The target is a KTSC domain-containing protein from an unclassified Mesorhizobium.

Target sequence: MPSTSIRKMEYDLDRRTLSVWFVASGKRYEFEGVPPETFAAFRAAFAKGRYFNDHIRNNFRYRLVASDSDPG

Starting binder: DEAFIIYLLSNAIQFKEFVRRLRNDKSLSKSEKRAKVEMRKDSFFSISFDALKILKKNRKSKKARRIYRRFKIIYKIVKPIIKAMVKDFYKHLQ

The two are predicted to dock like this:
């Protein structure tokens, strides 16, 4: 199993919205207009940080979501 | 392999230019600039963290141990530079 610095990813198919949480910062980013096949490829990637940098970061509009989660 | 080191250095060099261009981009709000610099920082450290774990796990040969040590040394030098660039960016954003 590939280890990753990405804590969690969630995808809403109907809205085509991808959320990505980073381990070190705890920050969540929300990406718009992400095709389901792109999410599937991202989920399957061995080096998820590299895939994110190469294929997600610059290819979709996104925003930094203010943290609203408790520590659990 | 040495590809991890090349990728780390390339990303660090690109980070400097990224911050310069972002600071000068008048089409973006302060909020958008904050999101972009935080994203680039998170991406850089995510790549670095994954690389460290992979290299640490694959220390079976003399060559592989050397690559791991070199990556660690370079990362220790680069990490505070990246953090300083982000700090300076925020200083001028406000």
């Amino acid at each position: 199993m590939p280890s990753t610095s990405i804590r969690k990813m969630e995808y809403d198919l109907d809205r085509r919205t991808l959320s990505v949480w980073f381990v070190a910062s705890g920050k969540r980013y929300e990406f718009e207009g992400v095709p389901p096949e792109t999410f599937a490829a991202f989920r399957a990637a061995f080096a998820k940080g590299r895939y994110f940098n190469d294929h997600i970061r610059n290819n979709f509009r996104y925003r930094l979501v203010a943290s609203d989660s408790d520590p659990g | 392999d040495e590809a991890f080191i090349i990728y780390l250095l390339s990303n660090a060099i690109q980070f400097k230019e990224f911050v310069r261009r972002l600071r000068n981009d008048k089409s973006l709000s302060k909020s958008e600039k904050r999101a972009k610099v935080e994203m680039r920082k998170d991406s850089f450290f995510s790549i670095s963290f994954d690389a460290l774990k992979i290299l640490k796990k694959n220390r079976k040969s003399k060559k592989a141990r050397r690559i791991y040590r070199r990556f660690k040394i370079i990362y220790k030098i680069v990490k505070p530079i990246i953090k300083a660039m982000v700090k300076d960016f925020y200083k001028h954003l406000q």

All structures and changes in binding described here are computed predictions, with no measurement to confirm them.

## Tyr7Leu and Met39Ile

What happens when the binder takes Tyr7Leu and Met39Ile together? Tyr7, on its first helix, rests against the target's Arg50 and hydrogen-bonds to Asn53 and Asp54. Met39, on the second helix, nestles among the target's Tyr29, Phe31, Phe52, Arg57 and Tyr62.

The variant is computed to be unfavorable, so the starting design remains the reference. Ile39 keeps methionine's partners, but Leu7 only grazes Arg50. The lost hydrogen bonds are a likely cost, though neither change is tested alone.

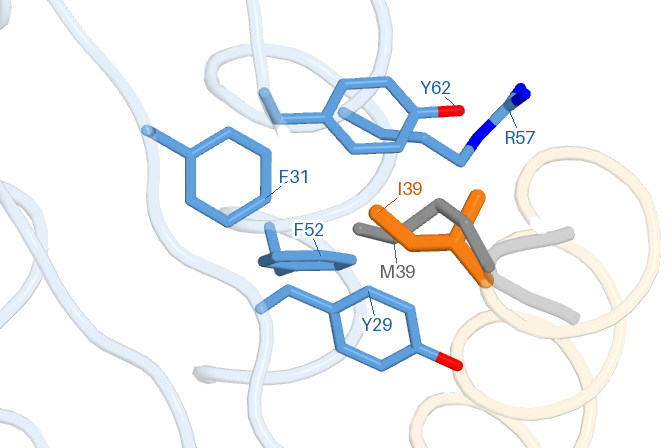
Met39Ile, with the old side chain gray, the new one orange, and target residues Tyr29, Phe31, Phe52, Arg57 and Tyr62 blue. Here and below, any dashes link polar atoms that lie close in one sampled model; some don't hold up in repeat predictions, and the text doesn't count them.

## Gln14Glu and Ser46Ala

How does the binder fare with Gln14Glu and Ser46Ala? Gln14 has no lasting target contact, while Ser46 touches the target's Phe22 and hydrogen-bonds to Ser5 through both side chain and backbone.

This pair is computed to be favorable and becomes the reference. Ala46 keeps the backbone bond and the Phe22 contact, and Glu14 finds no steady partner. Alanine may suit the helix and its aromatic neighbor better, but the credit cannot be divided.

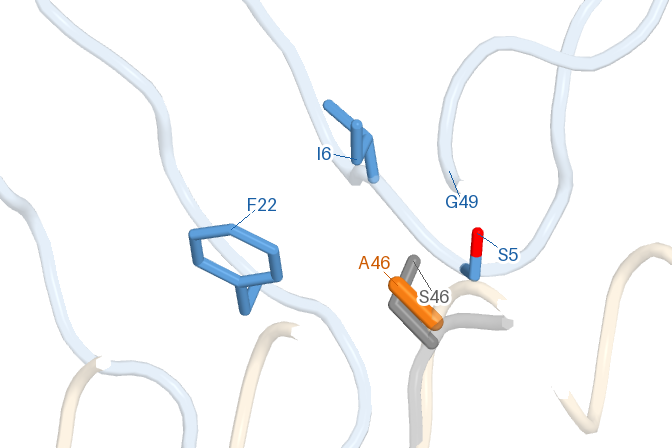
Ser46Ala beside the target's Ser5, Ile6, Phe22 and Gly49.

## Lys53Glu

What does reversing a charge with Lys53Glu do? The binder's Lys53, on the second helix, lies against the target's Thr4.

The change is computed to be favorable and is carried forward. Glu53 makes no steady contact, so direct interactions don't explain the gain. Negative charge may better suit a site that includes the target's Lys48 and Arg50.

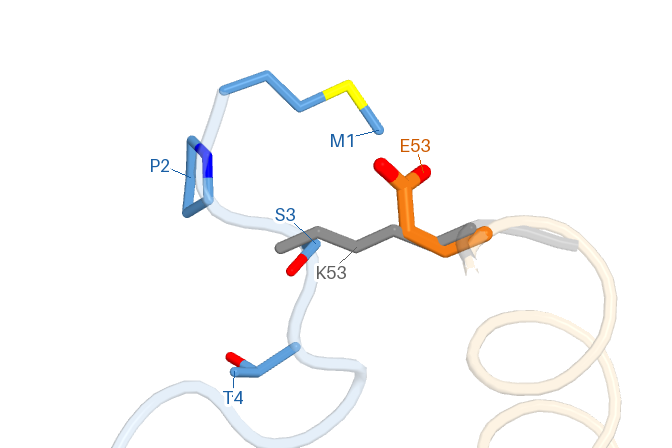
Lys53Glu near target residues Met1, Pro2, Ser3 and Thr4.

## Tyr7Gln and Arg40Glu

What follows from combining Tyr7Gln with Arg40Glu? The binder's Tyr7 contacts the target's Arg50, Asn53 and Asp54, and its Arg40 leans on the target's Arg57 despite their shared positive charge.

Together they are computed to be unfavorable, and the reference stands. Glu40 forms a salt bridge with Arg57, but Gln7 scarcely reaches Arg50, and the binder's Asn11 loses a hydrogen bond to Asn53. Those losses may outweigh the new charge pair.

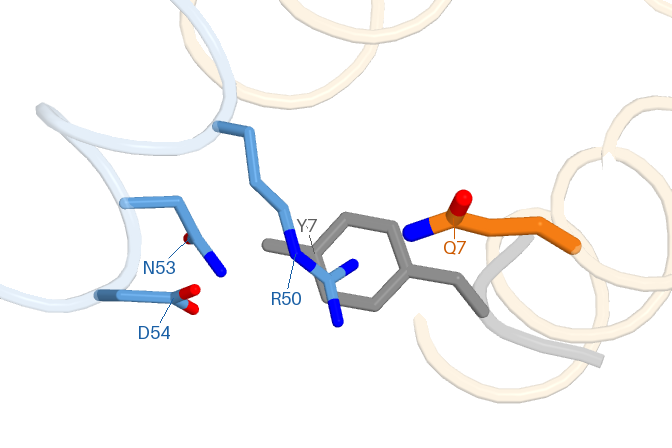
Tyr7Gln with the target's Arg50, Asn53 and Asp54.

## Arg40Asp and Asp50Leu

Where do Arg40Asp and Asp50Leu take the binder? Arg40 sits against the target's Arg57, while Asp50 hydrogen-bonds to the target's Ser5 and the backbone of Lys48 and Gly49.

The result is computed to be strongly unfavorable, and both changes are dropped. No reliable binding pose emerges. Leucine's side chain cannot make aspartate's hydrogen bonds, a plausible cause, though Asp40 may contribute.

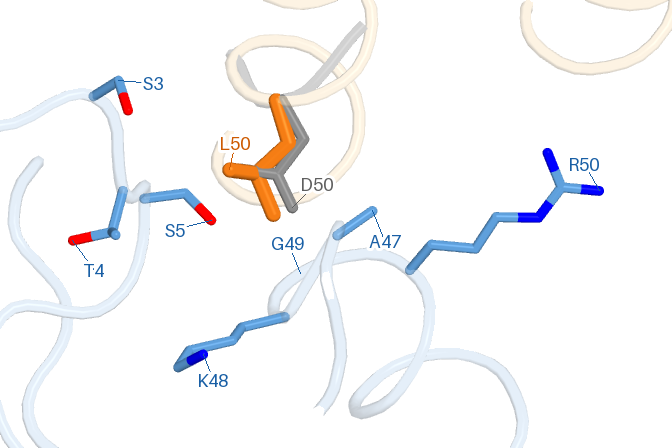
Asp50Leu, overlaid on the earlier design's pose, near the target's Ser5, Lys48, Gly49 and Arg50.

## Met39Ser and Ala46Leu

What if Met39Ser shrinks one binder side chain while Ala46Leu enlarges another? Met39 fills the largely aromatic pocket around the target's Tyr29 and Phe52, and Ala46 touches Phe22.

This variant is computed to be strongly unfavorable and is set aside. The binder shifts to a different pose, with Ser39 out of steady contact and Leu46 against the target's Ser5, Phe22, Gly49, Phe52 and Asn53. An emptied pocket, crowding at position 46, or both could be responsible.

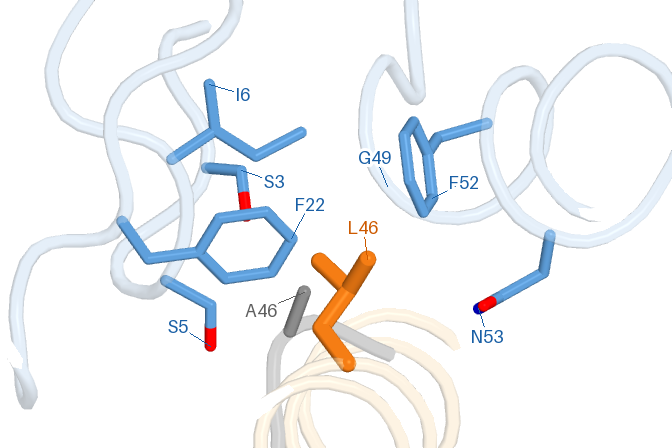
Ala46Leu among the target's Ser5, Phe22, Gly49, Phe52 and Asn53.

## Ala35Val and Arg40Met

What do Ala35Val and Arg40Met bring to the binder's second helix? Ala35 only brushes the target's Tyr29, Tyr62 and Leu64, and Arg40 still faces Arg57.

The combination is computed to be favorable, making it the new reference. Val35 settles against Tyr62 and Leu64, Met40 touches Arg57 without repelling it, and the binder's Glu14 gains a salt bridge to that arginine. Fuller nonpolar packing and relieved repulsion may both help.

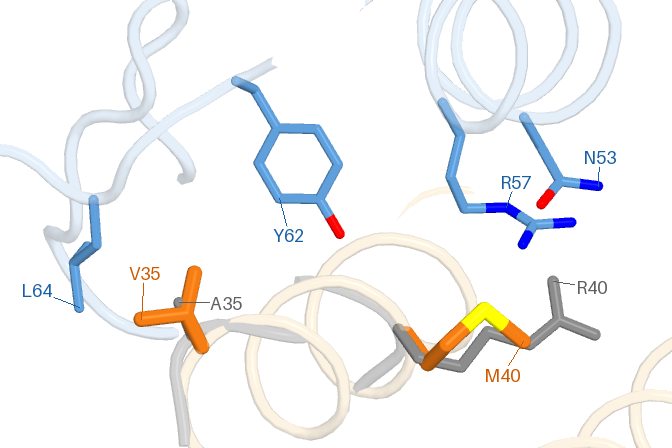
Ala35Val and Arg40Met with the target's Asn53, Arg57, Tyr62 and Leu64.

## Met40Arg and Ser43Ala

How does Met40Arg play out alongside Ser43Ala? The binder's Met40 rests on the target's Arg57, while Ser43 touches Phe52 and hydrogen-bonds to Asn53.

These changes are computed to be unfavorable, and neither is kept. Ala43 retains the Phe52 contact but lacks the hydrogen bond, and Arg40 brings back the like-charge pairing. The binder's Glu14 also loses its bridge to Arg57, and Asn11 its bond to Asn53, suggesting a weakened polar network.

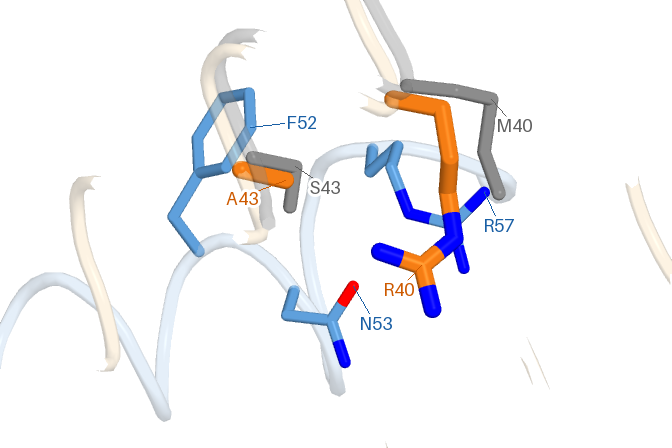
Ser43Ala and Met40Arg beside the target's Phe52, Asn53 and Arg57.

## Glu14Asp and Lys36Trp

What is the effect of Glu14Asp with Lys36Trp? The binder's Glu14 forms the salt bridge to the target's Arg57, and Lys36 lightly touches Tyr62.

The pair is computed to be strongly unfavorable, leaving the reference as it is. The binder has no dependable pose. Aspartate may be too short to reach Arg57, or tryptophan too bulky for this edge of the site.

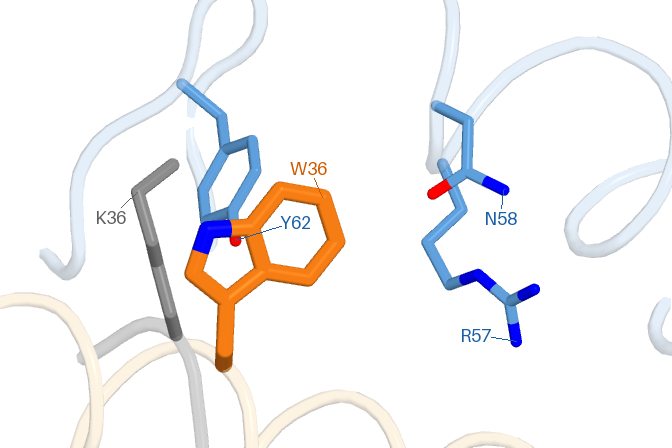
Lys36Trp near the target's Arg57, Asn58 and Tyr62.

## Met40Arg

What does Met40Arg do by itself? The binder's Met40 offers the target's Arg57 an uncharged surface.

Alone, the change is computed to be unfavorable, so methionine stays in the reference. Arg40 still touches Arg57, but the binder's Tyr7 loses its hydrogen bonds to Asn53 and Asp54. Repulsion between the arginines may unsettle the nearby contacts in this sequence.

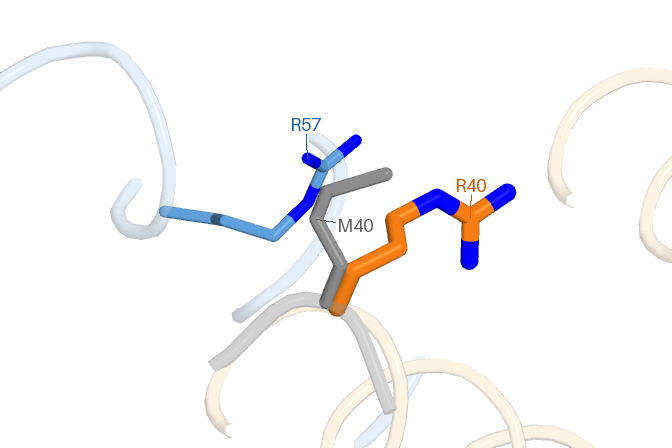
Met40Arg next to the target's Arg57.

## Glu14Asp and Met39Arg

How does Glu14Asp fare when paired with Met39Arg? The binder's Glu14 pairs with the target's Arg57, and Met39 occupies the aromatic pocket, its backbone hydrogen-bonded to Tyr29.

The outcome is computed to be strongly unfavorable, and the variant is discarded. No trustworthy pose is found. Arginine would push a positive charge into a mostly nonpolar pocket beside Arg57. Still, both variants carrying Asp14 lose their pose, so it remains a suspect too.

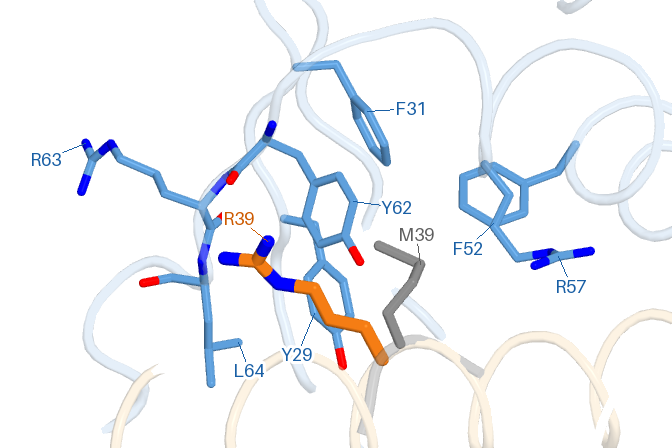
Met39Arg, overlaid on the earlier design's pose, among the target's Tyr29, Phe31, Phe52, Arg57 and Tyr62.

## Arg20Lys

Does Arg20Lys make a difference? Arg20, on the binder's first helix, has no steady contact with the target.

The swap is computed to be neutral and is not adopted. Lys20 likewise stays clear of the target and keeps the same charge, which probably explains the indifference.

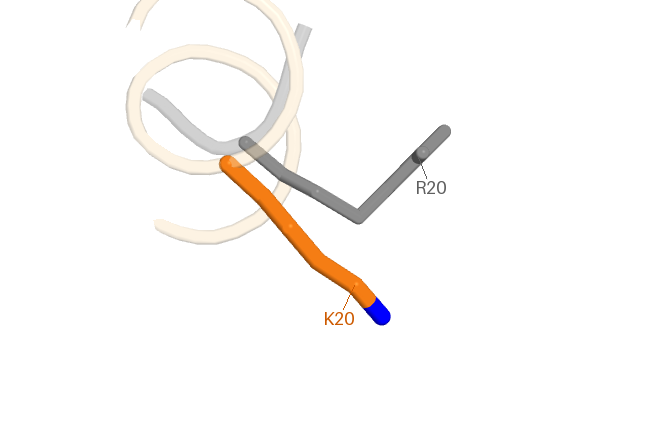
Arg20Lys, with no target residue near enough to show.

## Glu38Ser

What comes of Glu38Ser? The binder's Glu38 lies against the target's Lys27 in a salt bridge, and its backbone hydrogen-bonds to Tyr29.

Binding is computed to be about the same, so the reference keeps glutamate. Ser38 preserves the backbone bond and adds side-chain hydrogen bonds to Lys27 and Tyr29, which may make up for the lost bridge.

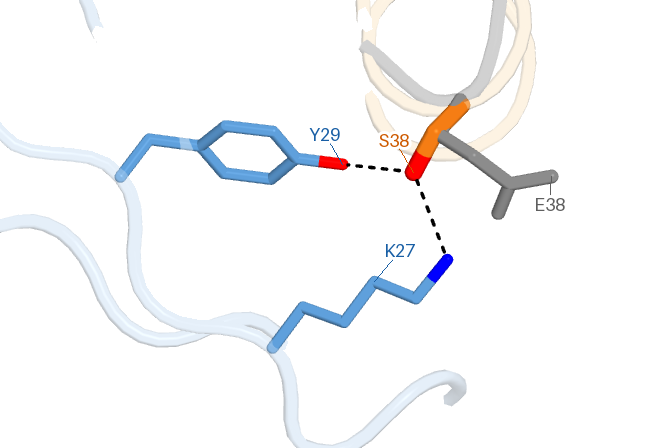
Glu38Ser with the target's Lys27 and Tyr29.

## Ala46Arg and Ile47Leu

How do the neighboring changes Ala46Arg and Ile47Leu affect the binder? Ala46 touches the target's Phe22 and makes a backbone hydrogen bond to Ser5, while Ile47 rests on Asn53.

Jointly they are computed to be strongly unfavorable and go no further. The pose becomes uncertain. Both variants with a large residue at 46 fare poorly, suggesting limited room there, although each carries a second change.

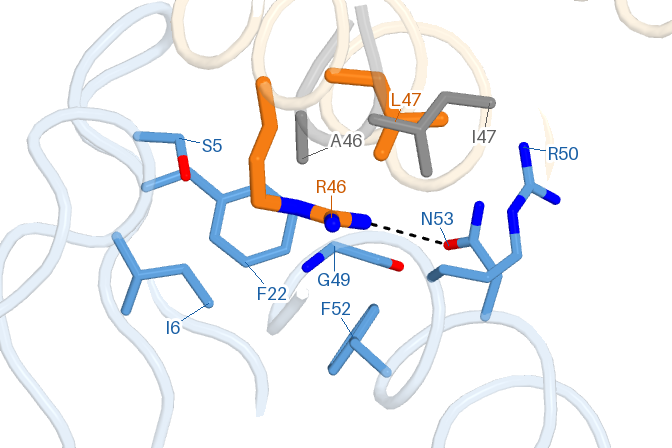
Ala46Arg and Ile47Leu near the target's Ser5, Phe22, Gly49, Phe52 and Asn53.

## Ala3Leu and Asp42Glu

What happens with Ala3Leu and Asp42Glu? The binder's Ala3 makes no steady contact, whereas Asp42 sits against the target's Phe22 and Tyr29 and hydrogen-bonds to Ser25 and Tyr29.

This variant is computed to be strongly unfavorable, and the reference holds. Leu3 stays out of contact and Glu42 keeps aspartate's partners, so these contacts don't explain the drop. The longer acid might nudge the binder, since its Tyr7, Asn11 and Glu38 each lose an interaction.

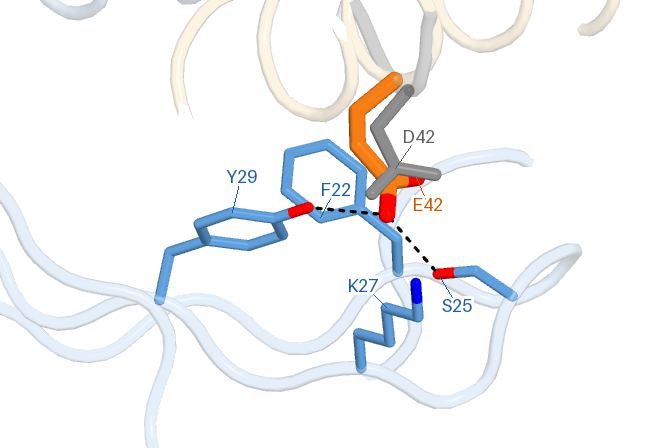
Asp42Glu beside the target's Phe22, Ser25, Lys27 and Tyr29.

## Met40Arg and Ile47Ala

What does Met40Arg do in the company of Ile47Ala? The binder's Met40 lies on the target's Arg57, and Ile47 on Asn53.

The pair is computed to be favorable and becomes the reference. Because Met40Arg alone is unfavorable in the same background, the gain points to Ile47Ala. Arg40 again faces a like charge, Ala47 still touches Asn53, and the binder's Asp50 now meets the target's Ala47. The smaller side chain may let this stretch of helix sit closer, even as Val35 slips off the target's Tyr62 and Met39 off Phe31.

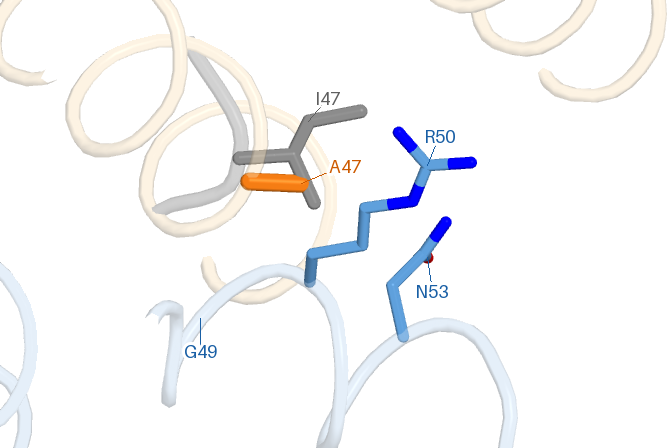
Ile47Ala near the target's Gly49, Arg50 and Asn53.

## Phe4Asp and Ser43Ala

What do Phe4Asp and Ser43Ala do together? The binder's Phe4 has no steady partner, while Ser43 touches the target's Phe52 and hydrogen-bonds to Asn53.

Their net effect is computed to be neutral, and neither is retained. Asp4 forms a salt bridge with the target's Arg50, and Ala43 trades its hydrogen bond for packing against Asn53 and Arg57 while keeping Phe52. The gains and the loss may cancel.

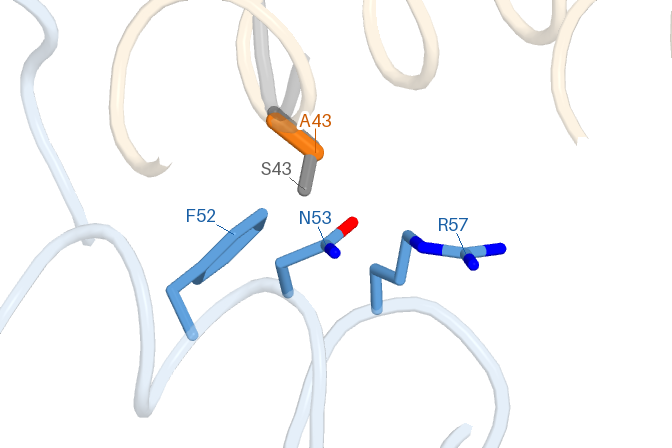
Ser43Ala with the target's Phe52, Asn53 and Arg57.

## What this target wants

The best design carries Gln14Glu, Ala35Val, Ser46Ala, Ile47Ala and Lys53Glu, with position 40 back at its original arginine. It is computed to be much more favorable than the start, with a confidently modelled interface.

Final binder: DEAFIIYLLSNAIEFKEFVRRLRNDKSLSKSEKRVKVEMRKDSFFAASFDALEILKKNRKSKKARRIYRRFKIIYKIVKPIIKAMVKDFYKHLQ

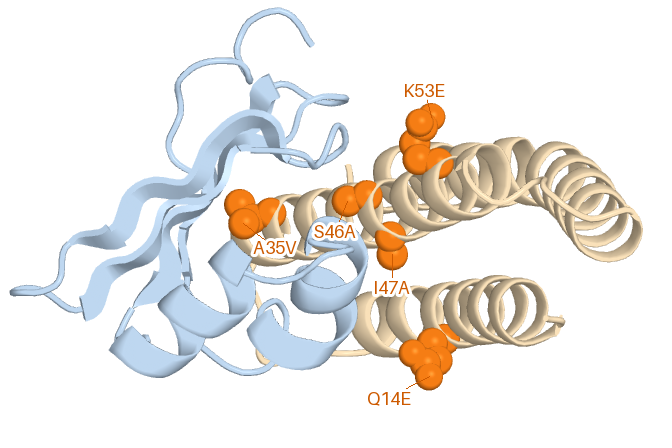
The final complex, with the target pale blue, the binder pale orange, and side chains that differ from the start as orange spheres.

The predictions favor a second helix that places nonpolar Met39 among the target's Tyr29, Phe52 and Tyr62, with Val35 against Leu64. Farther along the binder, they favor alanine at 46 and 47, facing the target's Phe22 and Asn53.

Polar contacts surround this core. The binder's Tyr7 hydrogen-bonds to the target's Asn53 and Asp54, Asp42 to Ser25 and Tyr29, and Asp50 to Ser5 and the Lys48–Gly49 backbone. Glutamate suits binder position 14, where it reaches Arg57, and position 53, even without a steady partner. Position 38 accepts glutamate or serine, and 43 appears to tolerate alanine alongside Asp4. At 40, methionine is predicted to beat arginine in the one direct comparison, but it is untested with Ala47.

The predictions discourage replacing the binder's Tyr7, Met39 or Asp50, adding bulk at 36 or 46, and altering the length of the acids at 14 and 42. These warnings all come from paired changes, so none convicts a single residue.